The surface we are looking at belongs to an OmpR family DNA-binding response regulator from Mucilaginibacter. The antibody Fv covered a short helix, the strands beside it and the neighbouring loops, a patch that mixes charged, polar and hydrophobic side chains.

Here is the target: MKRVLILDNDPGVLDVMQEALSYEGFDVVGVEEANNLDALIADYQPHLLMMDFALNGTDGGKLCQQLKTNAKTSRLPIIIISAYSNKGFVPGSYGCNDFITKPFDLYDLIARIKVLVGQVIEKPMGFGERPDAM

And here is the starting antibody: VH: QVQLVQSGAEVKKPGASVKVSCKASGYTDTYHTFHWVRQAPGQGLEWMGRILVEVNHIKYAPRLQDRVTMTRDTSTSTVYMELSSLRSEDTAVYYCARLDFTADSKTVYWGQGTTVTVSS VL: DVVMTQSPLSLPVTLGQPASISCKSSQSLLNMYGDNNLNWFQQRPGQSPRRLIYEASNRDSGVPDRFSGSGSGTDFTLKISRVEAEDVGVYYCMQTLETPSTFGQGTRLEIK

Structure prediction before any mutation:
């Protein structure tokens, strides 16, 4: 079972993401703050980190750069999620593996996660043609 | 420094429940993983489950998941394991352990063990 | 479940001589970071277990350097270069890649 760690200061986003990813067969942990993130990553051993760009008390882009330059975490796939209007957000400048702008299509997000964790995206009839909105 | 002190030995009848406590004292961190491991007399070690205390994220061994409940009380730095519908084969020493499988032993501690005897 | 198989199950050793314990897993223990999710534990008589090795080859602090771990994927080895009297006990390998985590059967090391 693939493990996904979500860092977003909006508990509503965390609830929606945890439900959606759990339905897709992922194990999911959500946190609102980056306090002790290195310890949480070591304990949980996630296959992917999703993080909001706009975090309380920290910059998600800077945090991504720190994780990517640390030898213990540099191989962890990271998706940054950002509203288009967030100040200072520059797509592709933080070393993240992918980024997604809010609002986003839930099916598209799940497909991106599956690619990054090395899951084969099956082509079942109808799956890719009828994405569910969250 | 950090010590894990478990509750005392228990004698139970089949069908009862047991709740073992594991209190961490000394130095405390916010992100701890506590494992429960048991050992039947003369047998090897069996992993029962683990709890990531700060986020209350729990995984149980599938063989026990219908009978085991793990909880935490962060105000007292205590984790609990409760096993219900006890059987004679549940007679064992129950260990709590703080384990980080990716780092030095500064974060690895074992409780003293709690003997649970289930007899009719 | 990942099955962990240790050999030998009983290991009588003369003091000062080397000892070697094999652990084989039913599947690769390499994670996506390239780390082996394999730990070695020692349980002395009447005591709680103690970790010796994490990630197949990294010795914990306070563990004597006569203990070493090696191997990758499915085949792992714990070596004691010169067995001492305090090394008597049972040794377990444990995989932590898949839930449930699983232990080998244990290897009882005794002084002959």
């Amino acid at each position: 079972m693939k493990r996904v760690l979500i860092l977003d200061n909006d508990p509503g986003v965390l609830d929606v993401m945890q439900e959606a990813l759990s339905y897709e067969g992922f194990d999911v942990v959500g946190v609102e703050e980056a306090n002790n993130l290195d310890a949480l990553i070591a304990d949980y051993q996630p296959h992917l980190l999703m993080m909001d760009f706009a975090l309380n008390g920290t910059d998600g882009g800077k945090l991504c750069q720190q994780l990517k330059t640390n030898a213990k975490t540099s191989r962890l796939p990271i998706i940054i999620i950002s509203a288009y209007s967030n100040k200072g957000f520059v797509p592709g400048s933080y070393g993240c593996n992918d980024f997604i702008t809010k609002p986003f299509d839930l099916y598209d997000l799940i497909a991106r996660i599956k690619v990054l964790v090395g899951q084969v995206i099956e082509k079942p009839m109808g799956f890719g043609e009828r994405p569910d909105a969250m | 420094q950090v010590q894990l002190v478990q509750s005392g030995a228990e004698v139970k009848k089949p069908g009862a429940s047991v709740k073992v406590s594991c209190k961490a004292s000394g130095y405390t961190d916010t992100y701890h993983t506590f494992h429960w491991v048991r050992q039947a007399p003369g047998q090897g070690l069996e992993w029962m489950g683990r709890i990531l205390v700060e986020v209350n994220h729990i995984k149980y061994a599938p063989r026990l998941q219908d009978r085991v409940t793990m909880t935490r009380d962060t105000s007292t730095s205590t984790v609990y394991m409760e096993l219900s519908s006890l059987r004679s084969e549940d007679t064992a020493v129950y260990y709590c352990a703080r384990l980080d499988f990716t780092a030095d032993s500064k974060t690895v501690y074992w409780g003293q063990g709690t003997t649970v005897t289930v007899s009719s | 479940d990942v099955v962990m198989t240790q050999s030998p199950l009983s290991l009588p050793v003369t003091l000062g001589q080397p000892a070697s314990i094999s652990c084989k897993s039913s599947q690769s223990l390499l994670n996506m970071y390239g780390d082996n999710n394999l730990n070695w534990f020692q349980q002395r008589p009447g005591q709680s277990p103690r970790r010796l090795i994490y990630e197949a080859s990294n010795r914990d602090s306070g563990v004597p350097d006569r203990f070493s771990g090696s191997g990758s994927g499915t085949d792992f080895t714990l070596k004691i270069s010169r067995v001492e009297a305090e090394d008597v006990g049972v040794y377990y390998c444990m995989q932590t890649l898949e839930t449930p985590s699983t232990f080998g059967q244990g290897t009882r090391l005794e002084i002959k």

Residues are numbered sequentially along each chain, not by an antibody scheme. Every structure was computed, and every effect on binding was judged from those models rather than measured.

At the start, the heavy chain's CDR-H1 lay against target N36, A39 and L40, while CDR-H2 met target D27, V29 and Y44. The light chain's CDR-L1 reached the target loops around H47 and L76.

## Trial 1: Heavy-chain 57, light-chain 31

After heavy-chain H57L/light-chain N31H, predicted affinity was far lower than at the start. Heavy-chain H57 had hydrogen-bonded to target D27 and rested on V29, while light-chain N31 grazed target Q45. Leucine cannot make that hydrogen bond, but the variant could not be placed reliably, and we cannot blame either replacement alone.

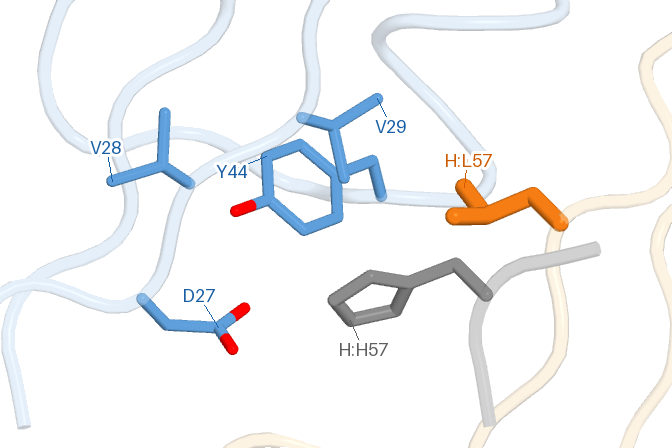
Heavy-chain H57L, with the old side chain gray, the new one orange, and target D27, V29 and Y44 blue. These views use one predicted model apiece and draw its polar contacts as dashes; a bond that most other predictions lack is treated as absent in the text.

## Trial 2: Light-chain 33

Under light-chain Y33E, modelled affinity moved downward. This CDR-L1 tyrosine had hydrogen-bonded to the backbone of target P46 and lain against R75 and L76. Glutamate turned toward target K72 and T73 and bonded to the backbone of R75 and L76. The antibody shifted, and heavy-chain L52 left target Y44. Perhaps a charge sat poorly beside so much backbone. The start remained the best design so far.

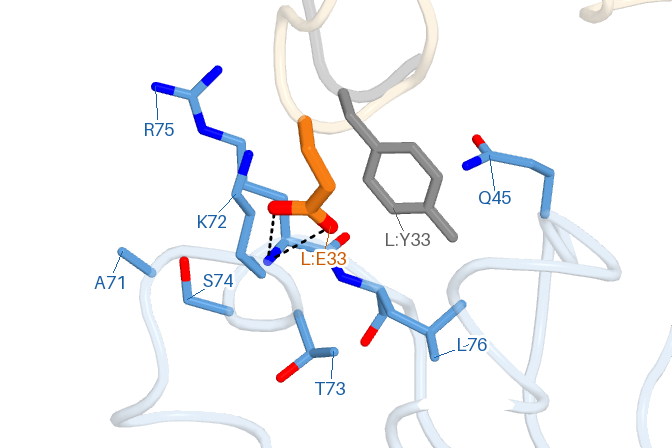
Light-chain Y33E beside target K72, T73, R75 and L76.

## Trial 3: Heavy-chain 33 and 102

With heavy-chain T33H/T102L, the binder was predicted to underperform the start by a wide margin. T33 in CDR-H1 had brushed target D43, and T102 in CDR-H3 had leaned on target Q45. The larger side chains may have crowded the helix, though no trustworthy structure emerged to show it.

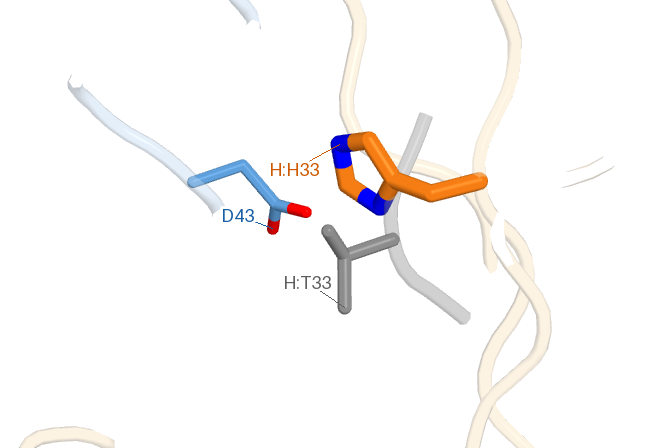
Heavy-chain T33H beside target D43.

## Trial 4: Heavy-chain 31, light-chain 33

The computed verdict on heavy-chain Y31W/light-chain Y33N was essentially no change. Tryptophan kept target N36 and L40 and reached V31, but gave up A39 and a bond to the N35 backbone. Asparagine exchanged the bond to target P46 for backbone bonds along the K72 to L76 loop, and light-chain D35 and E55 formed salt bridges with target K72. Gains and losses may have cancelled, and neither replacement was kept.

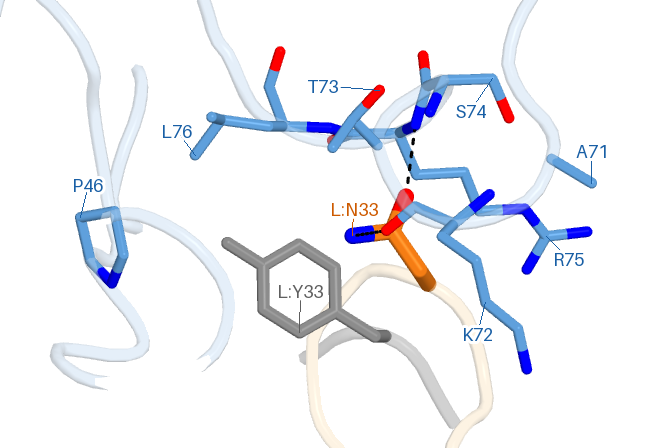
Light-chain Y33N with target P46 and the loop from A71 to L76.

## Trial 5: Light-chain 32

For light-chain M32I, predicted affinity improved. This CDR-L1 methionine had touched target H47 and P77, whereas isoleucine settled against H47 and L76. Next door, light-chain Y33 traded its packing against target R75 for Q45. A compact, branched side chain is less flexible than methionine and plausibly fitted better between these loops. This became the best design so far.

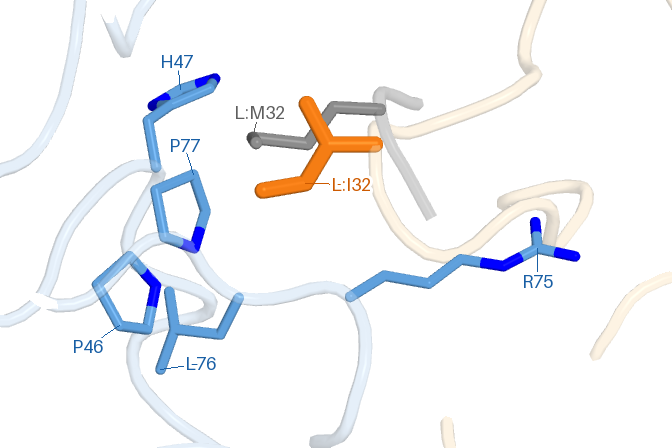
Light-chain M32I among target H47, L76 and P77.

## Trial 6: Light-chain 33

After light-chain Y33E on this new background, expected affinity was lower. Glutamate again moved toward target K72, T73 and R75, giving up the tyrosine's contact with Q45 and its bond to P46. Notice that a salt bridge from light-chain D35 to target K72 appeared in both glutamate trials and rescued neither.

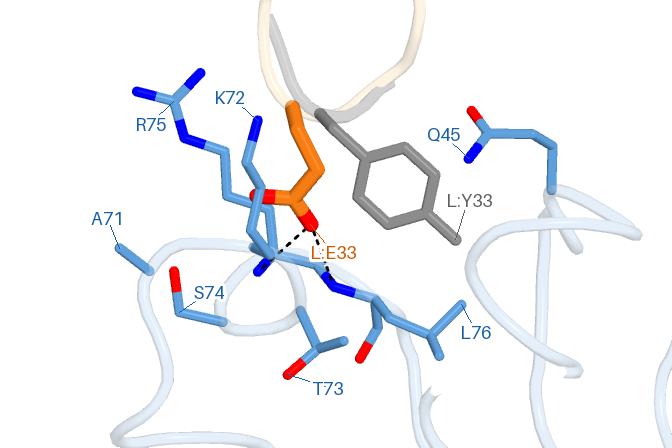
Light-chain Y33E with target Q45, K72, R75 and L76.

## Trial 7: Light-chain 32

Under light-chain I32F, computed affinity fell steeply. Phenylalanine kept target H47 but lost L76, and the antibody shifted position. So being hydrophobic was apparently not enough here: a broad, rigid ring probably could not sit where isoleucine had.

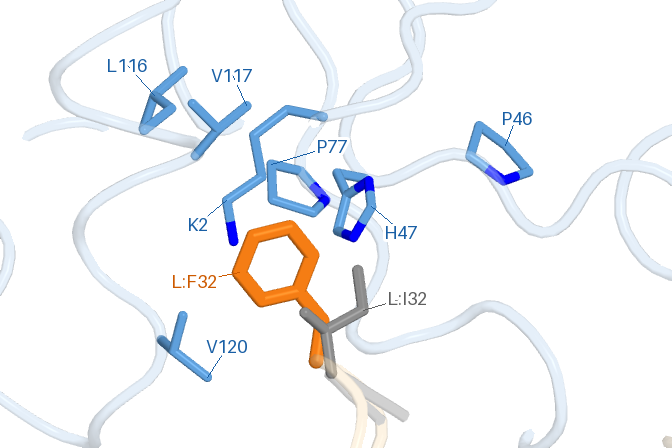
Light-chain I32F near target P46, H47 and P77.

## Trial 8: Heavy-chain 31 and 59

Carrying heavy-chain Y31M/K59G, the modelled binder underperformed the best design so far. The tyrosine had covered target N36 and L40, and the CDR-H2 lysine had formed a salt bridge with target D27. Neither new residue held a lasting contact, and the antibody moved. Losing the charge pair is a plausible cause, but the replacements came together.

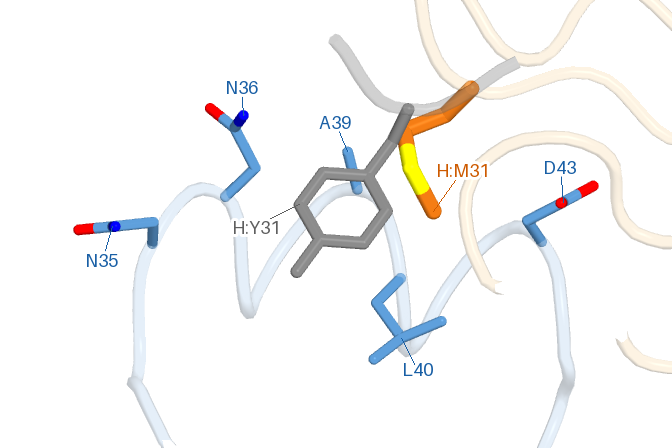
Heavy-chain Y31M facing target N36, A39, L40 and D43.

## Trial 9: Heavy-chain 102

The binding prediction for heavy-chain T102S was about unchanged. By now this threonine only skimmed target A42 and Q45, and serine still skimmed A42. The methyl group seemed to contribute little, and threonine stayed.

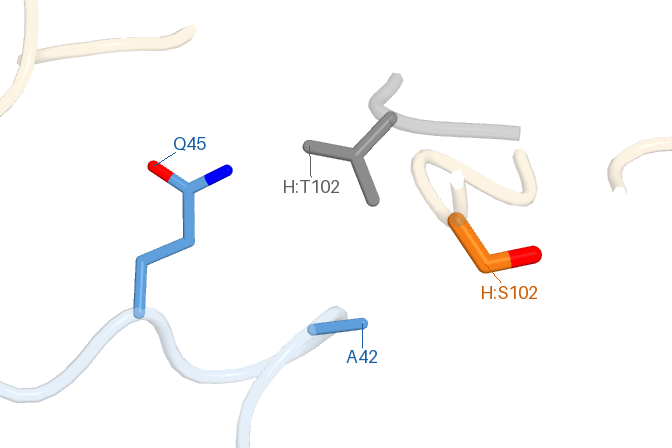
Heavy-chain T102S beside target A42 and Q45.

## Trial 10: Heavy-chain 31

For heavy-chain Y31S, predicted affinity was essentially unaltered. Serine gave up the ring's contacts with target N36 and L40 and only brushed D43. The ring thus seemed dispensable on this background, which points toward heavy-chain K59G as the costlier replacement in trial 8, without proving it. Tyrosine was retained.

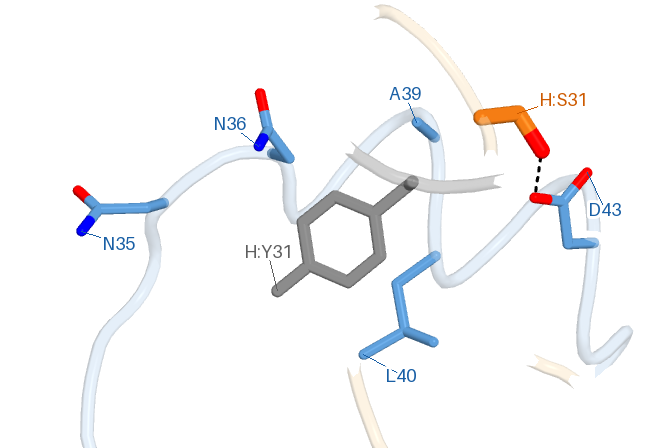
Heavy-chain Y31S facing target N36, L40 and D43.

## Trial 11: Light-chain 33 and 96

After light-chain Y33R/T96R, modelled affinity was far lower. Light-chain R33 made only glancing contacts where tyrosine had held target Q45, P46 and L76. In CDR-L3, R96 gained bonds to the backbone of target A42 and D43, but heavy-chain L52 and V55 came off target Y44 and V29. Added bulk, or positive charge near target K72 and R75, may have been responsible.

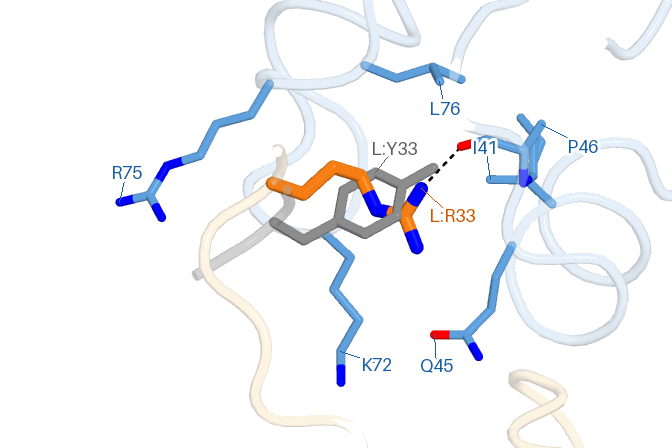
Light-chain Y33R among target Q45, P46, K72 and R75.

## Trial 12: Light-chain 32 and 33

Under light-chain I32R/Y33L, predicted affinity dropped sharply, and the models gave no dependable arrangement. We can only reason from chemistry. Arginine brought a long, charged side chain to the spot against target H47 and L76, while leucine had no hydroxyl to offer the backbone of target P46.

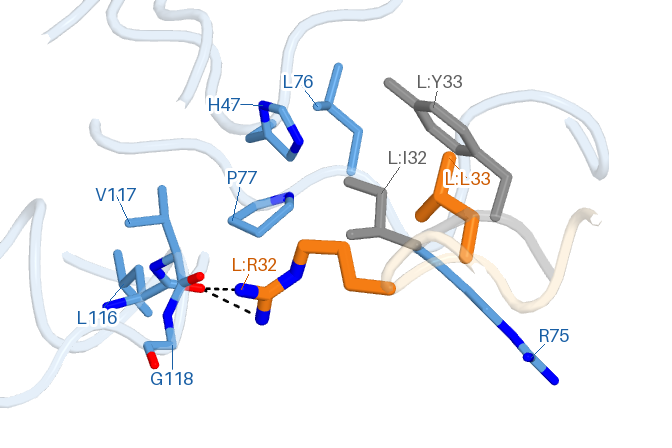
Light-chain I32R/Y33L with target H47, R75, L76 and P77.

## Trial 13: Light-chain 37 and 101

With light-chain N37R/S101H, the binder was predicted to outperform the best design so far. In CDR-L1, N37 had hydrogen-bonded to target Q45, and the longer arginine lay against that residue. Position 101 in CDR-L3 had no stable target contact before or after. Elsewhere, light-chain E98 gained a salt bridge with target R3, so the benefit may have been partly indirect. Both replacements were carried forward, their separate shares unknown.

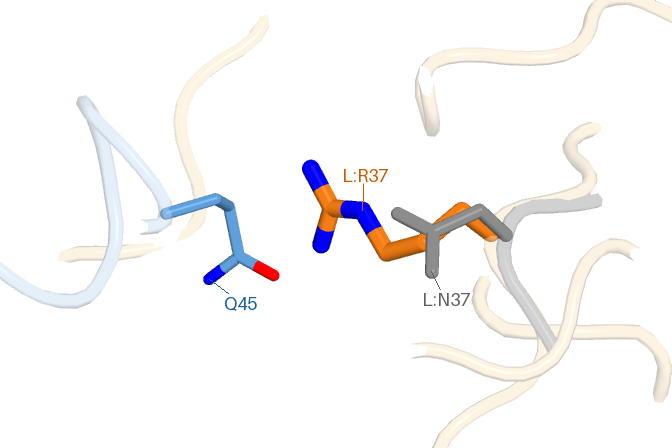
Light-chain N37R beside target Q45.

## Trial 14: Light-chain 31 and 32

The computed verdict on light-chain N31L/I32F was a large loss, with no reliable placement on the target. Light-chain N31 had by now been hydrogen-bonding to target Q45, which a leucine side chain cannot do, and I32 had sat against target H47 and L76. Phenylalanine alone had fared badly in trial 7, so we cannot tell what leucine added.

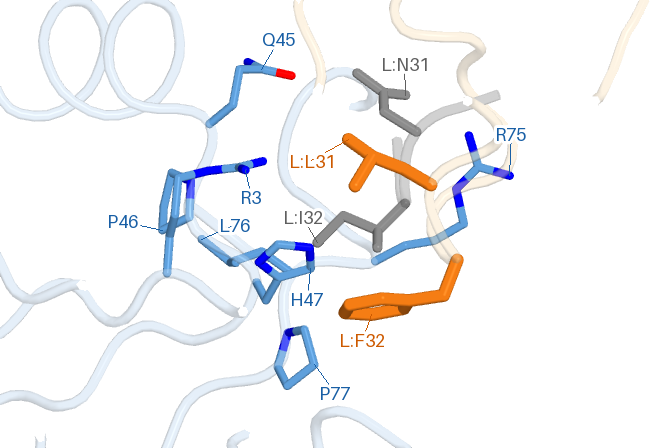
Light-chain N31L/I32F near target Q45, H47 and L76.

## Trial 15: Heavy-chain 33 and 99

For heavy-chain T33S/L99W, expected affinity improved. Serine kept the hydrogen bond that threonine was now making to target D43, while neither leucine nor tryptophan at CDR-H3 position 99 steadily touched the target. The contacts changed around them: heavy-chain Y31 settled onto target A39 and D43 and bonded to D43, and heavy-chain D100 no longer sat close to that same negative charge. The loops may have rearranged to ease repulsion, though we cannot credit either replacement alone. Both were kept.

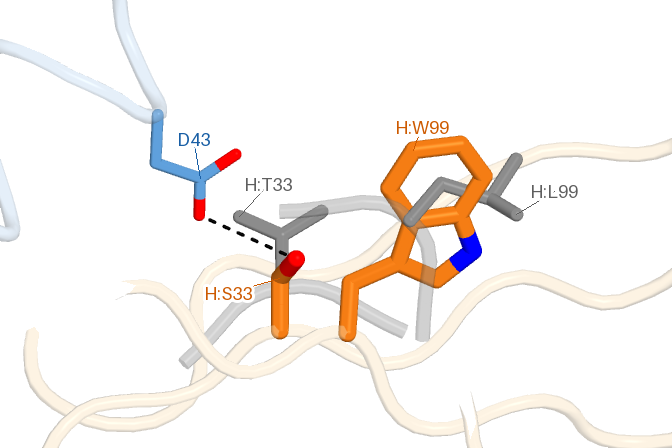
Heavy-chain T33S/L99W with target D43.

## Trial 16: Heavy-chain 33

After heavy-chain S33A, predicted affinity was lower. Alanine still touched target D43 but could not hydrogen-bond to it, and heavy-chain Y31 lost its hold on target D43 and L40. Since only a hydroxyl was removed, that group probably helped organize the polar contacts around the aspartate.

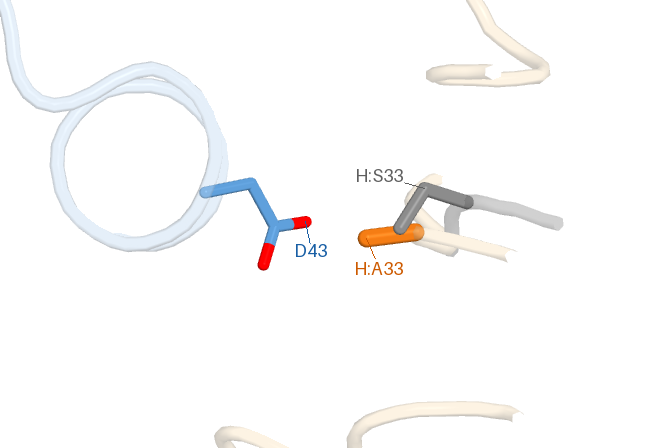
Heavy-chain S33A beside target D43.

## The overall best and its lessons

The best design came from trial 15, combining heavy-chain T33S/L99W with light-chain M32I/N37R/S101H. It was predicted to bind far better than the start, with a confidently modelled interface.

Here is its sequence: VH: QVQLVQSGAEVKKPGASVKVSCKASGYTDTYHSFHWVRQAPGQGLEWMGRILVEVNHIKYAPRLQDRVTMTRDTSTSTVYMELSSLRSEDTAVYYCARWDFTADSKTVYWGQGTTVTVSS VL: DVVMTQSPLSLPVTLGQPASISCKSSQSLLNIYGDNRLNWFQQRPGQSPRRLIYEASNRDSGVPDRFSGSGSGTDFTLKISRVEAEDVGVYYCMQTLETPHTFGQGTRLEIK

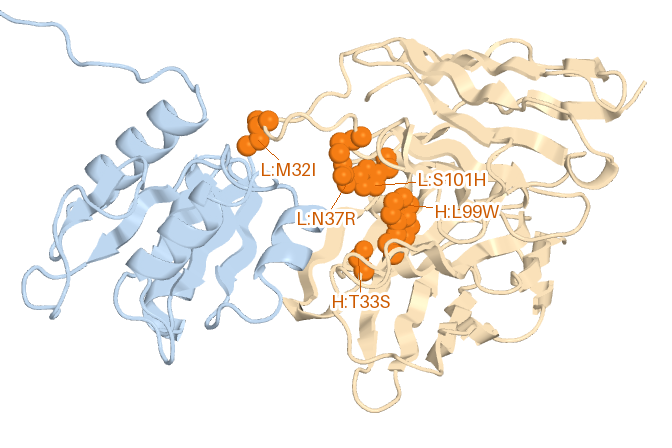
The whole final complex, with the target pale blue, the binder pale orange and the side chains that differ from the start as orange spheres.

So what did this target want? On the heavy chain, the predictions favored a small hydroxyl at position 33 for target D43. Heavy-chain Y31 joined that contact, although it had tolerated serine earlier. Heavy-chain H57 and K59 supplied a hydrogen bond and a positive charge for target D27, flanked by hydrophobic L52 and V55 against target Y44 and V29, though none of these was tested alone.

On the light chain, the predictions favored a branched aliphatic residue at 32 against target H47, and tyrosine at 33 reaching target P46 and L76. Light-chain N31, R37 and the T96 backbone gave target Q45 its polar partners, and light-chain E98 paired with target R3.

They argued against phenylalanine at light-chain 32 and glutamate at light-chain 33. Less certainly, because those replacements came in pairs, they disfavored arginine at either position, extra bulk at heavy-chain 33 and 102, and removing the partners of target D27.